# A minibinder interface on a bacterial nucleotidyltransferase

The target's very first residue, its N-terminal methionine, forms part of the site studied here. The target is a bacterial nucleotidyltransferase, and the binder was a helical miniprotein of 67 residues. All structures and binding outcomes were predicted by computer from modelled interfaces, and none was measured.

Target sequence: MIYEDLFQELQTAGVRYLVVGGVAVLLHGFVRTTADLDLMVALDSDNLAIFLDLMKRRGYKPKVPVSIEEFADPKKRQSWIVEKGMKVFSLIHPQKLQELIDVFVDEPIPFAEAYHRREKVKIGASEVSVIGAEDLITLKKKSGRPQDLEDIRALESFFKEKKRV

Starting binder: MTEAEFERRLERLVERRLAEARRRRASGRPPPELLLEVLAEAQVDPEYPRVYEREARRLMREYRAIR

Predicted starting complex, target first:
């Protein structure tokens, strides 16, 4: 199963994260063609230390020519945002070439609040933290790409079906 | 692989999972694990996204129609 081992490892290590983007749409029950994994991670130093150590031990490497440890430095992240317009820090695995992991360099929505509202989705023996549908819609409205608009329509129709008192 | 081979592989996977779901009298949307399984099978040869989309949508439609 694609990403199943990764989700198990994230849970076991106690990383605070949210699946967002196209895989989140799929985990909410709608068809998507992307296999790229988009994550928000809590950007506090304790969570990043756990997350980056896990990624490094599992063989993930930055797609750009920097060390993975630089992501933990908030001054480095800020410089990447300001000087390069970076939105995501991409991680790739040499033996899993179909698996691209994009990690947000900032909080496009407040992480702690979104994490509280998260969906917990069972995948095999693992529990996956998935951004809630309303927060996912908010993120997609901020990006506004054509695919994002299609995703919003799908999520809003499903959200209306689930909105019962 | 060829498009025909890819199509047959994905069609067989979807039919197998639908048959299993019908035997269990499953209801509602397919579990997310099942959608990920279809996506993973399609990534064996990512050149055919239209076939993947068609088969994944068929899974969604037919799974929801189970009685």
């Amino acid at each position: 199963m694609i990403y199943e081992d990764l989700f198990q490892e994230l849970q076991t290590a106690g990383v605070r994260y949210l699946v967002v983007g196209g895989v989140a749409v799929l985990l909410h029950g709608f068809v998507r063609t992307t296999a790229d994994l988009d994550l928000m991670v809590a950007l506090d130093s304790d969570n990043l230390a756990i997350f980056l150590d896990l990624m490094k031990r599992r063989g993930y490497k930055p797609k750009v020519p920097v060390s993975i440890e630089e992501f933990a430095d908030p001054k480095k992240r800020q410089s990447w945002i300001v000087e390069k317009g970076m939105k995501v820090f991409s991680l790739i695995h040499p033996q899993k070439l179909q698996e691209l992991i994009d990690v947000f360099v900032d909080e496009p929505i407040p992480f702690a609040e979104a994490y509280h509202r998260r969906e917990k989705v069972k995948i095999g023996a693992s529990e996956v933290s998935v951004i809630g549908a309303e927060d996912l819609i908010t993120l997609k409205k901020k990006s506004g790409r054509p695919q994002d608009l299609e995703d919003i329509r799908a999520l809003e129709s499903f959200f209306k079906e689930k909105k019962r008192v | 692989m060829t498009e025909a081979e890819f199509e047959r592989r994905l069609e067989r996977l979807v039919e197998r999972r639908l048959a299993e779901a019908r035997r269990r009298r499953a209801s509602g949307r397919p579990p997310p694990e099942l959608l990920l399984e279809v996506l993973a099978e399609a990534q064996v040869d990512p050149e055919y996204p239209r076939v993947y989309e068609r088969e994944a949508r068929r899974l969604m439609r037919e799974y929801r129609a189970i009685r």

At the start, the binder's second helix lay across a largely nonpolar patch formed by target M1, I2, L26, L27, V121 and I123. Its third helix followed the target loop from G29 to T33, while binder R29 reached target E161. Each round mutated the best design so far and was compared with it.

## The second and third helices

Round 1 combined L36I, E53D and M60S, and predicted affinity was lower. Binder L36 had rested against target L26, L27 and I123, with E53 against target T33 and M60 against target G29. The variant could not be placed reliably. Branching near the backbone at 36 or shorter reach at 53 and 60 may have loosened the fit, but the effects were inseparable.

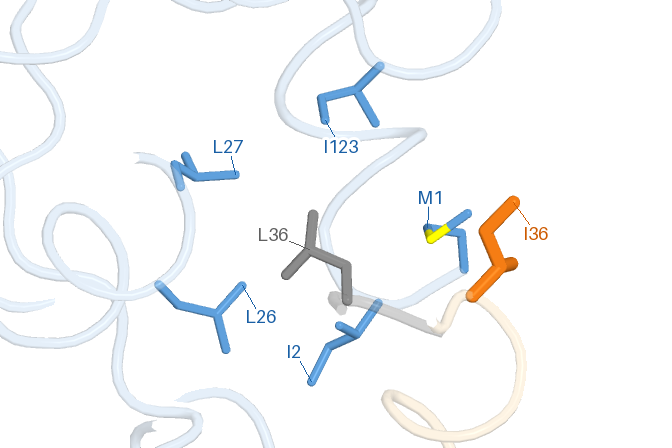
L36I overlaid on the earlier design's pose near target L26, L27 and I123, with the old side chain gray, the new one orange and target residues blue, as in all close-ups. Dashes in these pictures mark polar contacts in a single prediction; the text follows the consensus of the predictions, so the two can differ.

In round 2, E33A reduced predicted binding. Binder E33, in the second helix, had lain against target M1, and the alanine variant had no dependable binding mode. This suggested that the longer glutamate helped seat the helix beside the target's N-terminus.

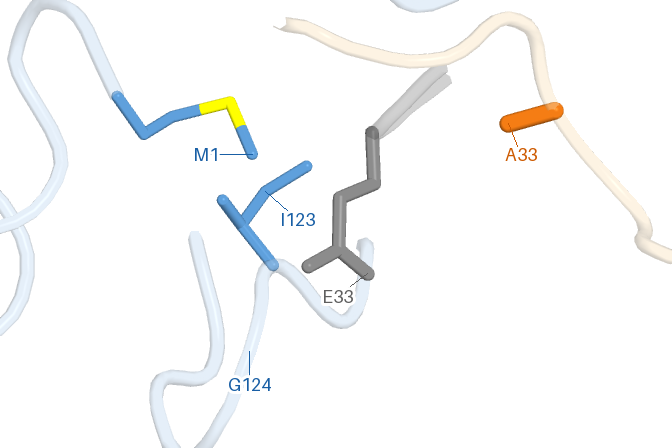
E33A superposed on the earlier pose, with target M1, I123 and G124.

With R57E in round 3, predicted binding was essentially unchanged, and the mutation was not kept. Both side chains leaned on target V31 from the third helix. The contact probably relied on their aliphatic stems, leaving the terminal charge unimportant.

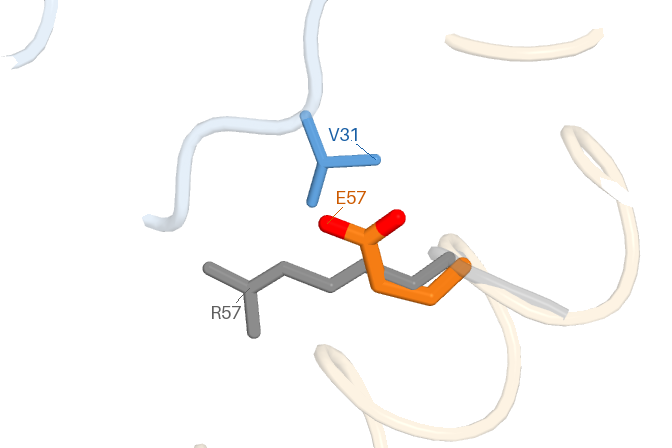
R57E beside target V31.

Round 4 paired E33A with Q43R, and the variant was expected to be a weaker binder. Binder Q43 had touched target I2 from the far end of the second helix, but the new contacts were uncertain. Since E33A alone had been unfavorable, the result said little about arginine at 43.

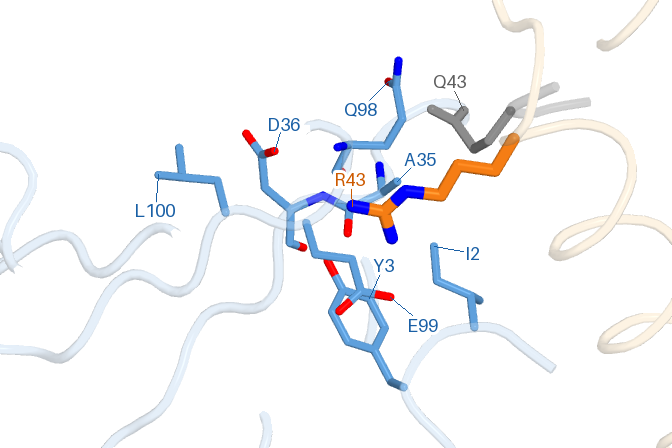
Q43R placed on the earlier pose near target I2, A35 and Q98.

E33N and E37M followed in round 5, and the modelled interface deteriorated. Binder E33 had contacted target M1, which E37 only grazed, and no reliable pose emerged. The loss was consistent with a need for glutamate's length or charge at 33, although E37M may have contributed. The starting design remained the best so far.

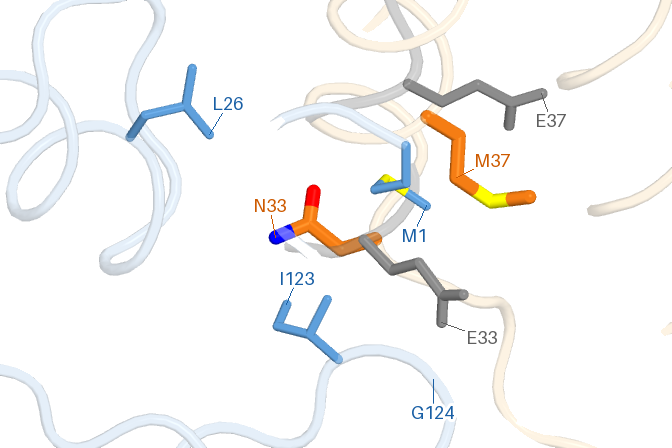
E33N and E37M overlaid on the earlier pose, with target M1, L26, I123 and G124.

Round 6 introduced L39Y, A42H and Q43R in the second helix; predicted affinity was higher, and all three were carried forward. Binder Y39 kept the leucine's contacts with target L26 and T34, reached target I2 and hydrogen-bonded to the T34 backbone. Binder R43 still touched target I2, but also extended to target A35 and Q98 and hydrogen-bonded to their backbones. H42 brushed target T33, while binder L36 lost contact with target L26.

Tyrosine and arginine both carry a hydrogen-bonding tip on a body that can cover nonpolar surface. That plausibly suited a region where hydrophobic side chains border exposed backbone, though no single mutation could be credited.

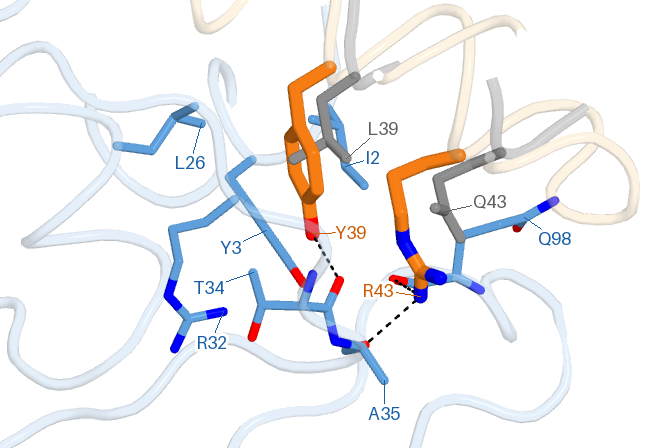
L39Y and Q43R among target I2, L26, T34, A35 and Q98.

## The binder's arginine loop and the nonpolar patch

R29A and L36E, tested in round 7, sharply reduced predicted binding and left the pose unresolved. From the loop before the second helix, binder R29 had formed a salt bridge with target E161, hydrogen-bonded to the target G29 backbone and lain against target F30 and F158. Alanine could supply neither the reach nor the polar bonds. L36E also put a charge where leucine had met target M1 and I123, so either change could have been costly.

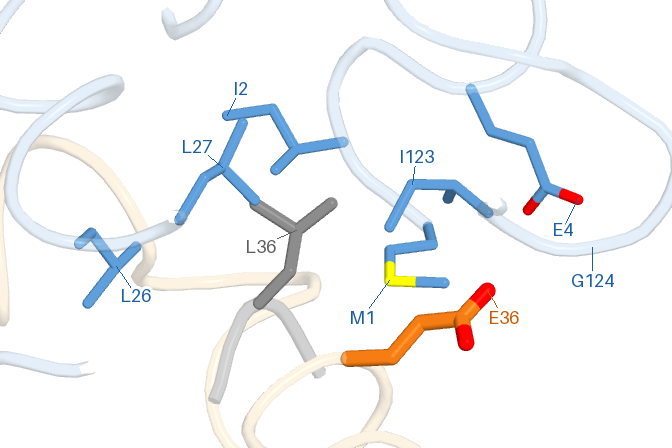
L36E superposed on the earlier pose near target M1, L26, L27 and I123.

Round 8 tested R29E alone, and predicted affinity was lower. The variant's placement was uncertain, but glutamate would be expected to repel target E161 and could not donate arginine's hydrogen bond to the target G29 backbone. Unlike at binder position 57, charge appeared to matter here.

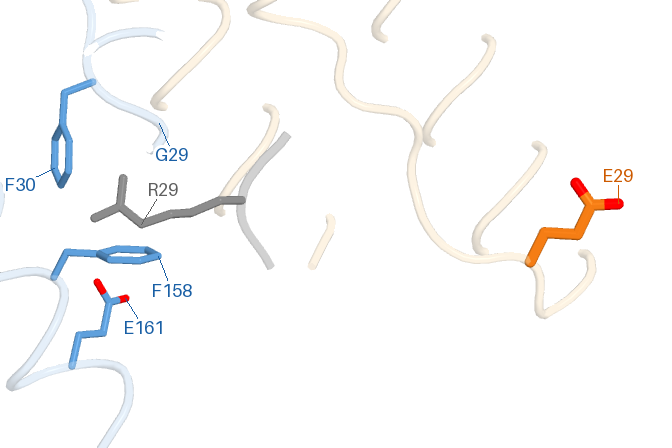
R29E laid on the earlier pose, with target G29, F30, F158 and E161.

## Contacts along the target loop from G29 to A35

In round 9, M60I greatly improved the modelled interface and was carried forward. Methionine and isoleucine alike only skimmed target G29 and V31, although binder E53 gained a contact with V31. The contacts did not explain so large a gain. The less flexible isoleucine may have helped settle the third helix against the loop.

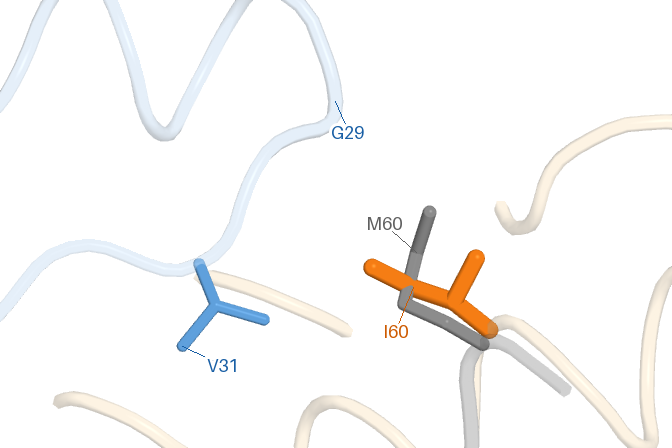
M60I next to target G29 and V31.

Round 10 combined P32D with Y39G, giving a design expected to be a much weaker binder. Binder P32 had fitted against target L27 and V121 at the start of the second helix, and Y39 had spanned target I2, L26 and T34. No trustworthy pose was found. Aspartate brought charge to a nonpolar surface, while glycine removed both the ring and its hydrogen bond; either could explain the loss.

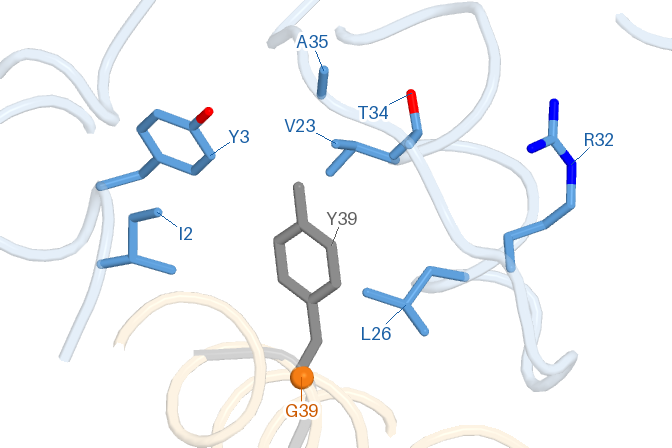
Y39G overlaid on the earlier pose near target I2, L26 and T34.

With H42D, R43K and R64K in round 11, predicted affinity was far lower, and the binder could not be positioned with confidence. Binder H42 had lightly touched target T33, R43 had bonded to the backbones of target A35 and Q98, and R64 in the third helix had formed a salt bridge with target E161. Lysine retains the charge but lacks arginine's broad, planar array of donors. That difference may have mattered, as may the new acid at 42.

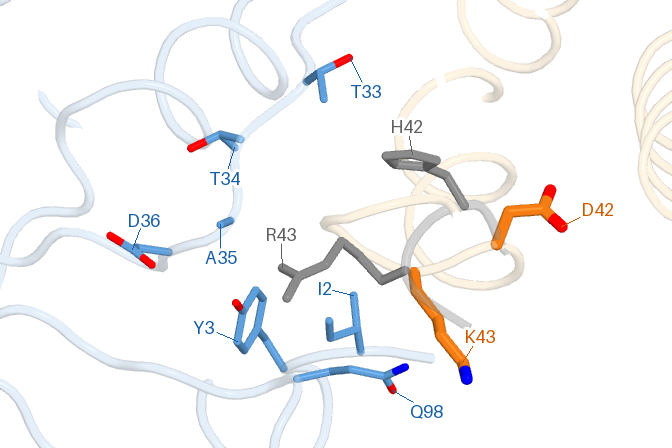
R43K and H42D placed on the earlier pose, with target T33, A35, D36 and Q98.

Round 12 made R43Q and I60R, and the modelled interface deteriorated severely. Binder Q43 kept target I2 and hydrogen-bonded to the target T34 backbone, but lost A35 and Q98. Binder R60 contacted target F30 and bonded to the backbone of target G29, a bond that binder R29 lost, suggesting competition between the arginines. Binder Y52 gained target T33 but lost V31, and E37 left target M1. The new hydrogen bonds evidently did not offset the losses.

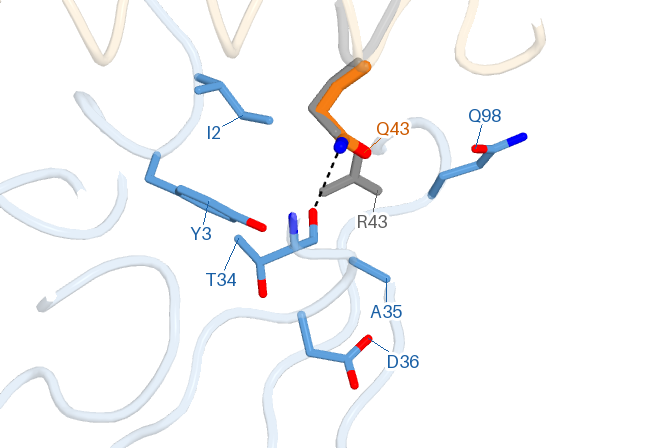
R43Q near target I2, T34, A35 and Q98.

E53H and A56M, both in the third helix, reduced predicted binding steeply in round 13. Binder E53 had contacted target V31 and hydrogen-bonded to target T33, while A56 sat against V31. The new arrangement was uncertain. Methionine may have crowded a space suited to alanine, or histidine may have failed to replace the hydrogen bond.

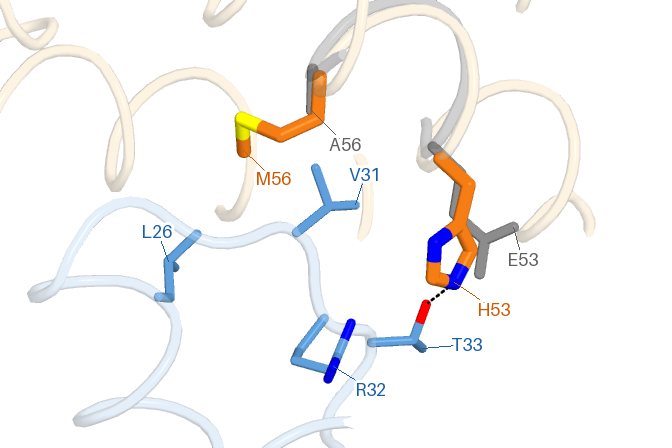
E53H and A56M beside target V31, R32 and T33.

## The binder's helices at target I2, V31 and M1

Round 14 introduced A40G and D45N; predicted binding improved, and both were retained. Binder A40 had pressed against target I2, which glycine only grazed. Position 45, in the loop after the second helix, made no lasting target contact with either residue. Binder E37 lost target M1, and the backbone of binder R43 lost a hydrogen bond to target Q98. These contacts did not account for the gain, which might have come from extra room beside I2 or the removal of a negative charge.

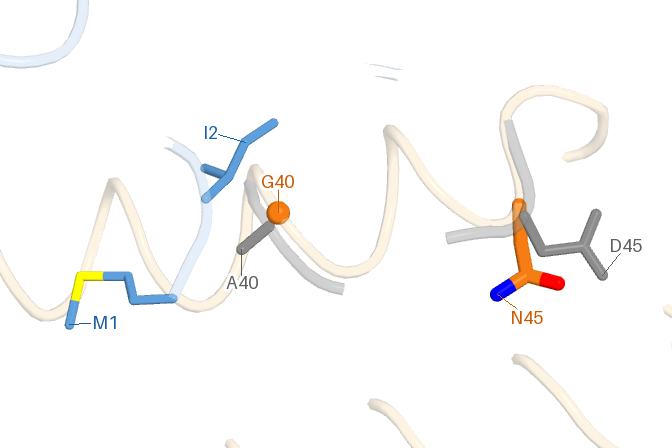
A40G and D45N, shown with target M1 and I2.

In round 15, Y52F with R57H gave lower predicted affinity. In the third helix, F52 stayed against target V31 and T33 but lost the tyrosine's contact with target R32, including the backbone hydrogen bond. H57 still touched V31, and binder L36 lost target L26. Because position 57 had tolerated glutamate, the missing hydroxyl was the likelier cause, though it was not tested alone.

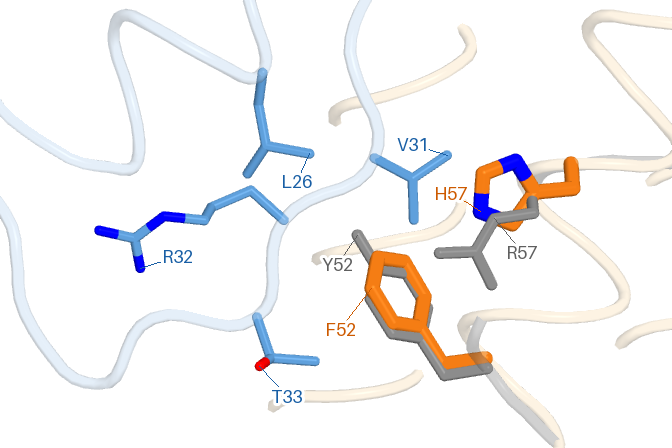
Y52F and R57H alongside target V31, R32 and T33.

Round 16 paired Y39M with A56G, and the modelled interface deteriorated markedly. Binder M39 preserved contact with target I2 and L26 but lost T34 and its backbone hydrogen bond. G56 scarcely reached target V31, and binder H42 left target T33. A new bond from binder R29 to the target H28 backbone did not compensate. Both mutations loosened the hold on the same target loop, which probably explained the decline.

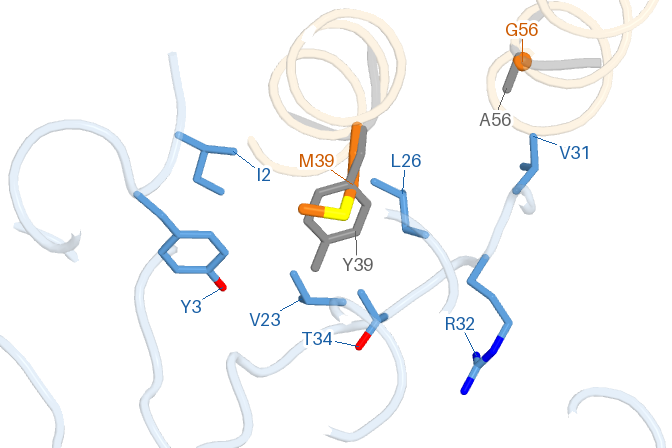
Y39M and A56G with target I2, L26, V31 and T34.

Round 17 combined E33V, Y39Q and G40P, and the variant was expected to be a far weaker binder, with no reliable pose. Binder E33 had contacted target M1 and I123 and hydrogen-bonded to the target G124 backbone, which a valine side chain cannot do. Glutamine lacked the ring that Y39 had set against target I2, L26 and T34. Proline at 40, beside target I2, also risked kinking the second helix.

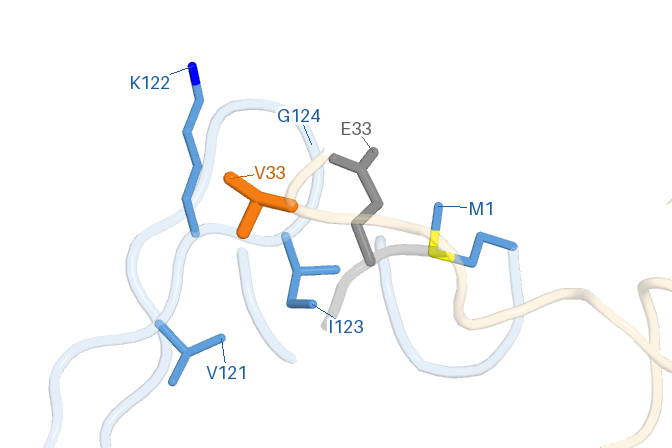
E33V superposed on the earlier pose near target M1, I123 and G124.

## What the predictions favor at this site

The best design overall came from round 14 and carried L39Y, A40G, A42H, Q43R, D45N and M60I. Its interface was modelled with confidence, and its predicted affinity was much higher than that of the starting design.

Final binder: MTEAEFERRLERLVERRLAEARRRRASGRPPPELLLEVYGEHRVNPEYPRVYEREARRLIREYRAIR

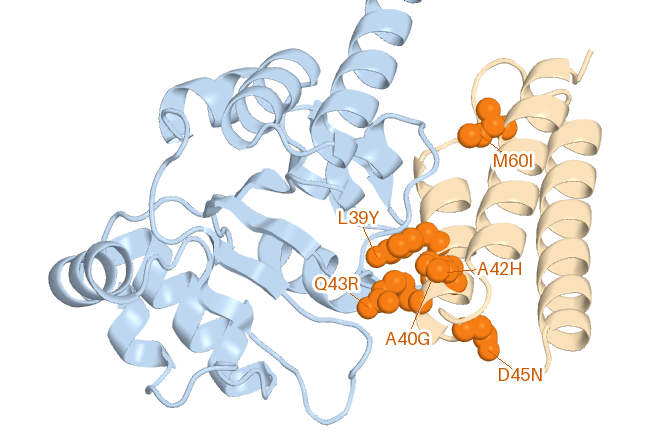
The whole final complex, with the target pale blue, the binder pale orange and side chains that differ from the start as orange spheres.

The predictions favored nonpolar binder residues P32, L35 and L36 over the patch formed by target M1, I2, L26, L27, V121 and I123. Around it, they favored long or aromatic side chains able to hydrogen-bond to the target's backbone. Binder R29 reached target G29 and paired with E161, E33 reached G124, Y39 reached T34, R43 reached A35 and Q98, and Y52 reached R32.

Along target V31, the favored binder had alanine at 56, glutamate at 53 and isoleucine at 60, while position 57 accepted either charge. Glycine at 40 and asparagine at 45 were favored as a pair, for reasons that remained unclear.

The clearest changes to avoid, each tested alone, were an acid at binder position 29 and truncation of E33 to alanine. Results from combined mutations also argued, less firmly, against charge at 32 or 36, replacing either interface tyrosine, shortening R43, resizing A56, arginine at 60 and proline within the second helix.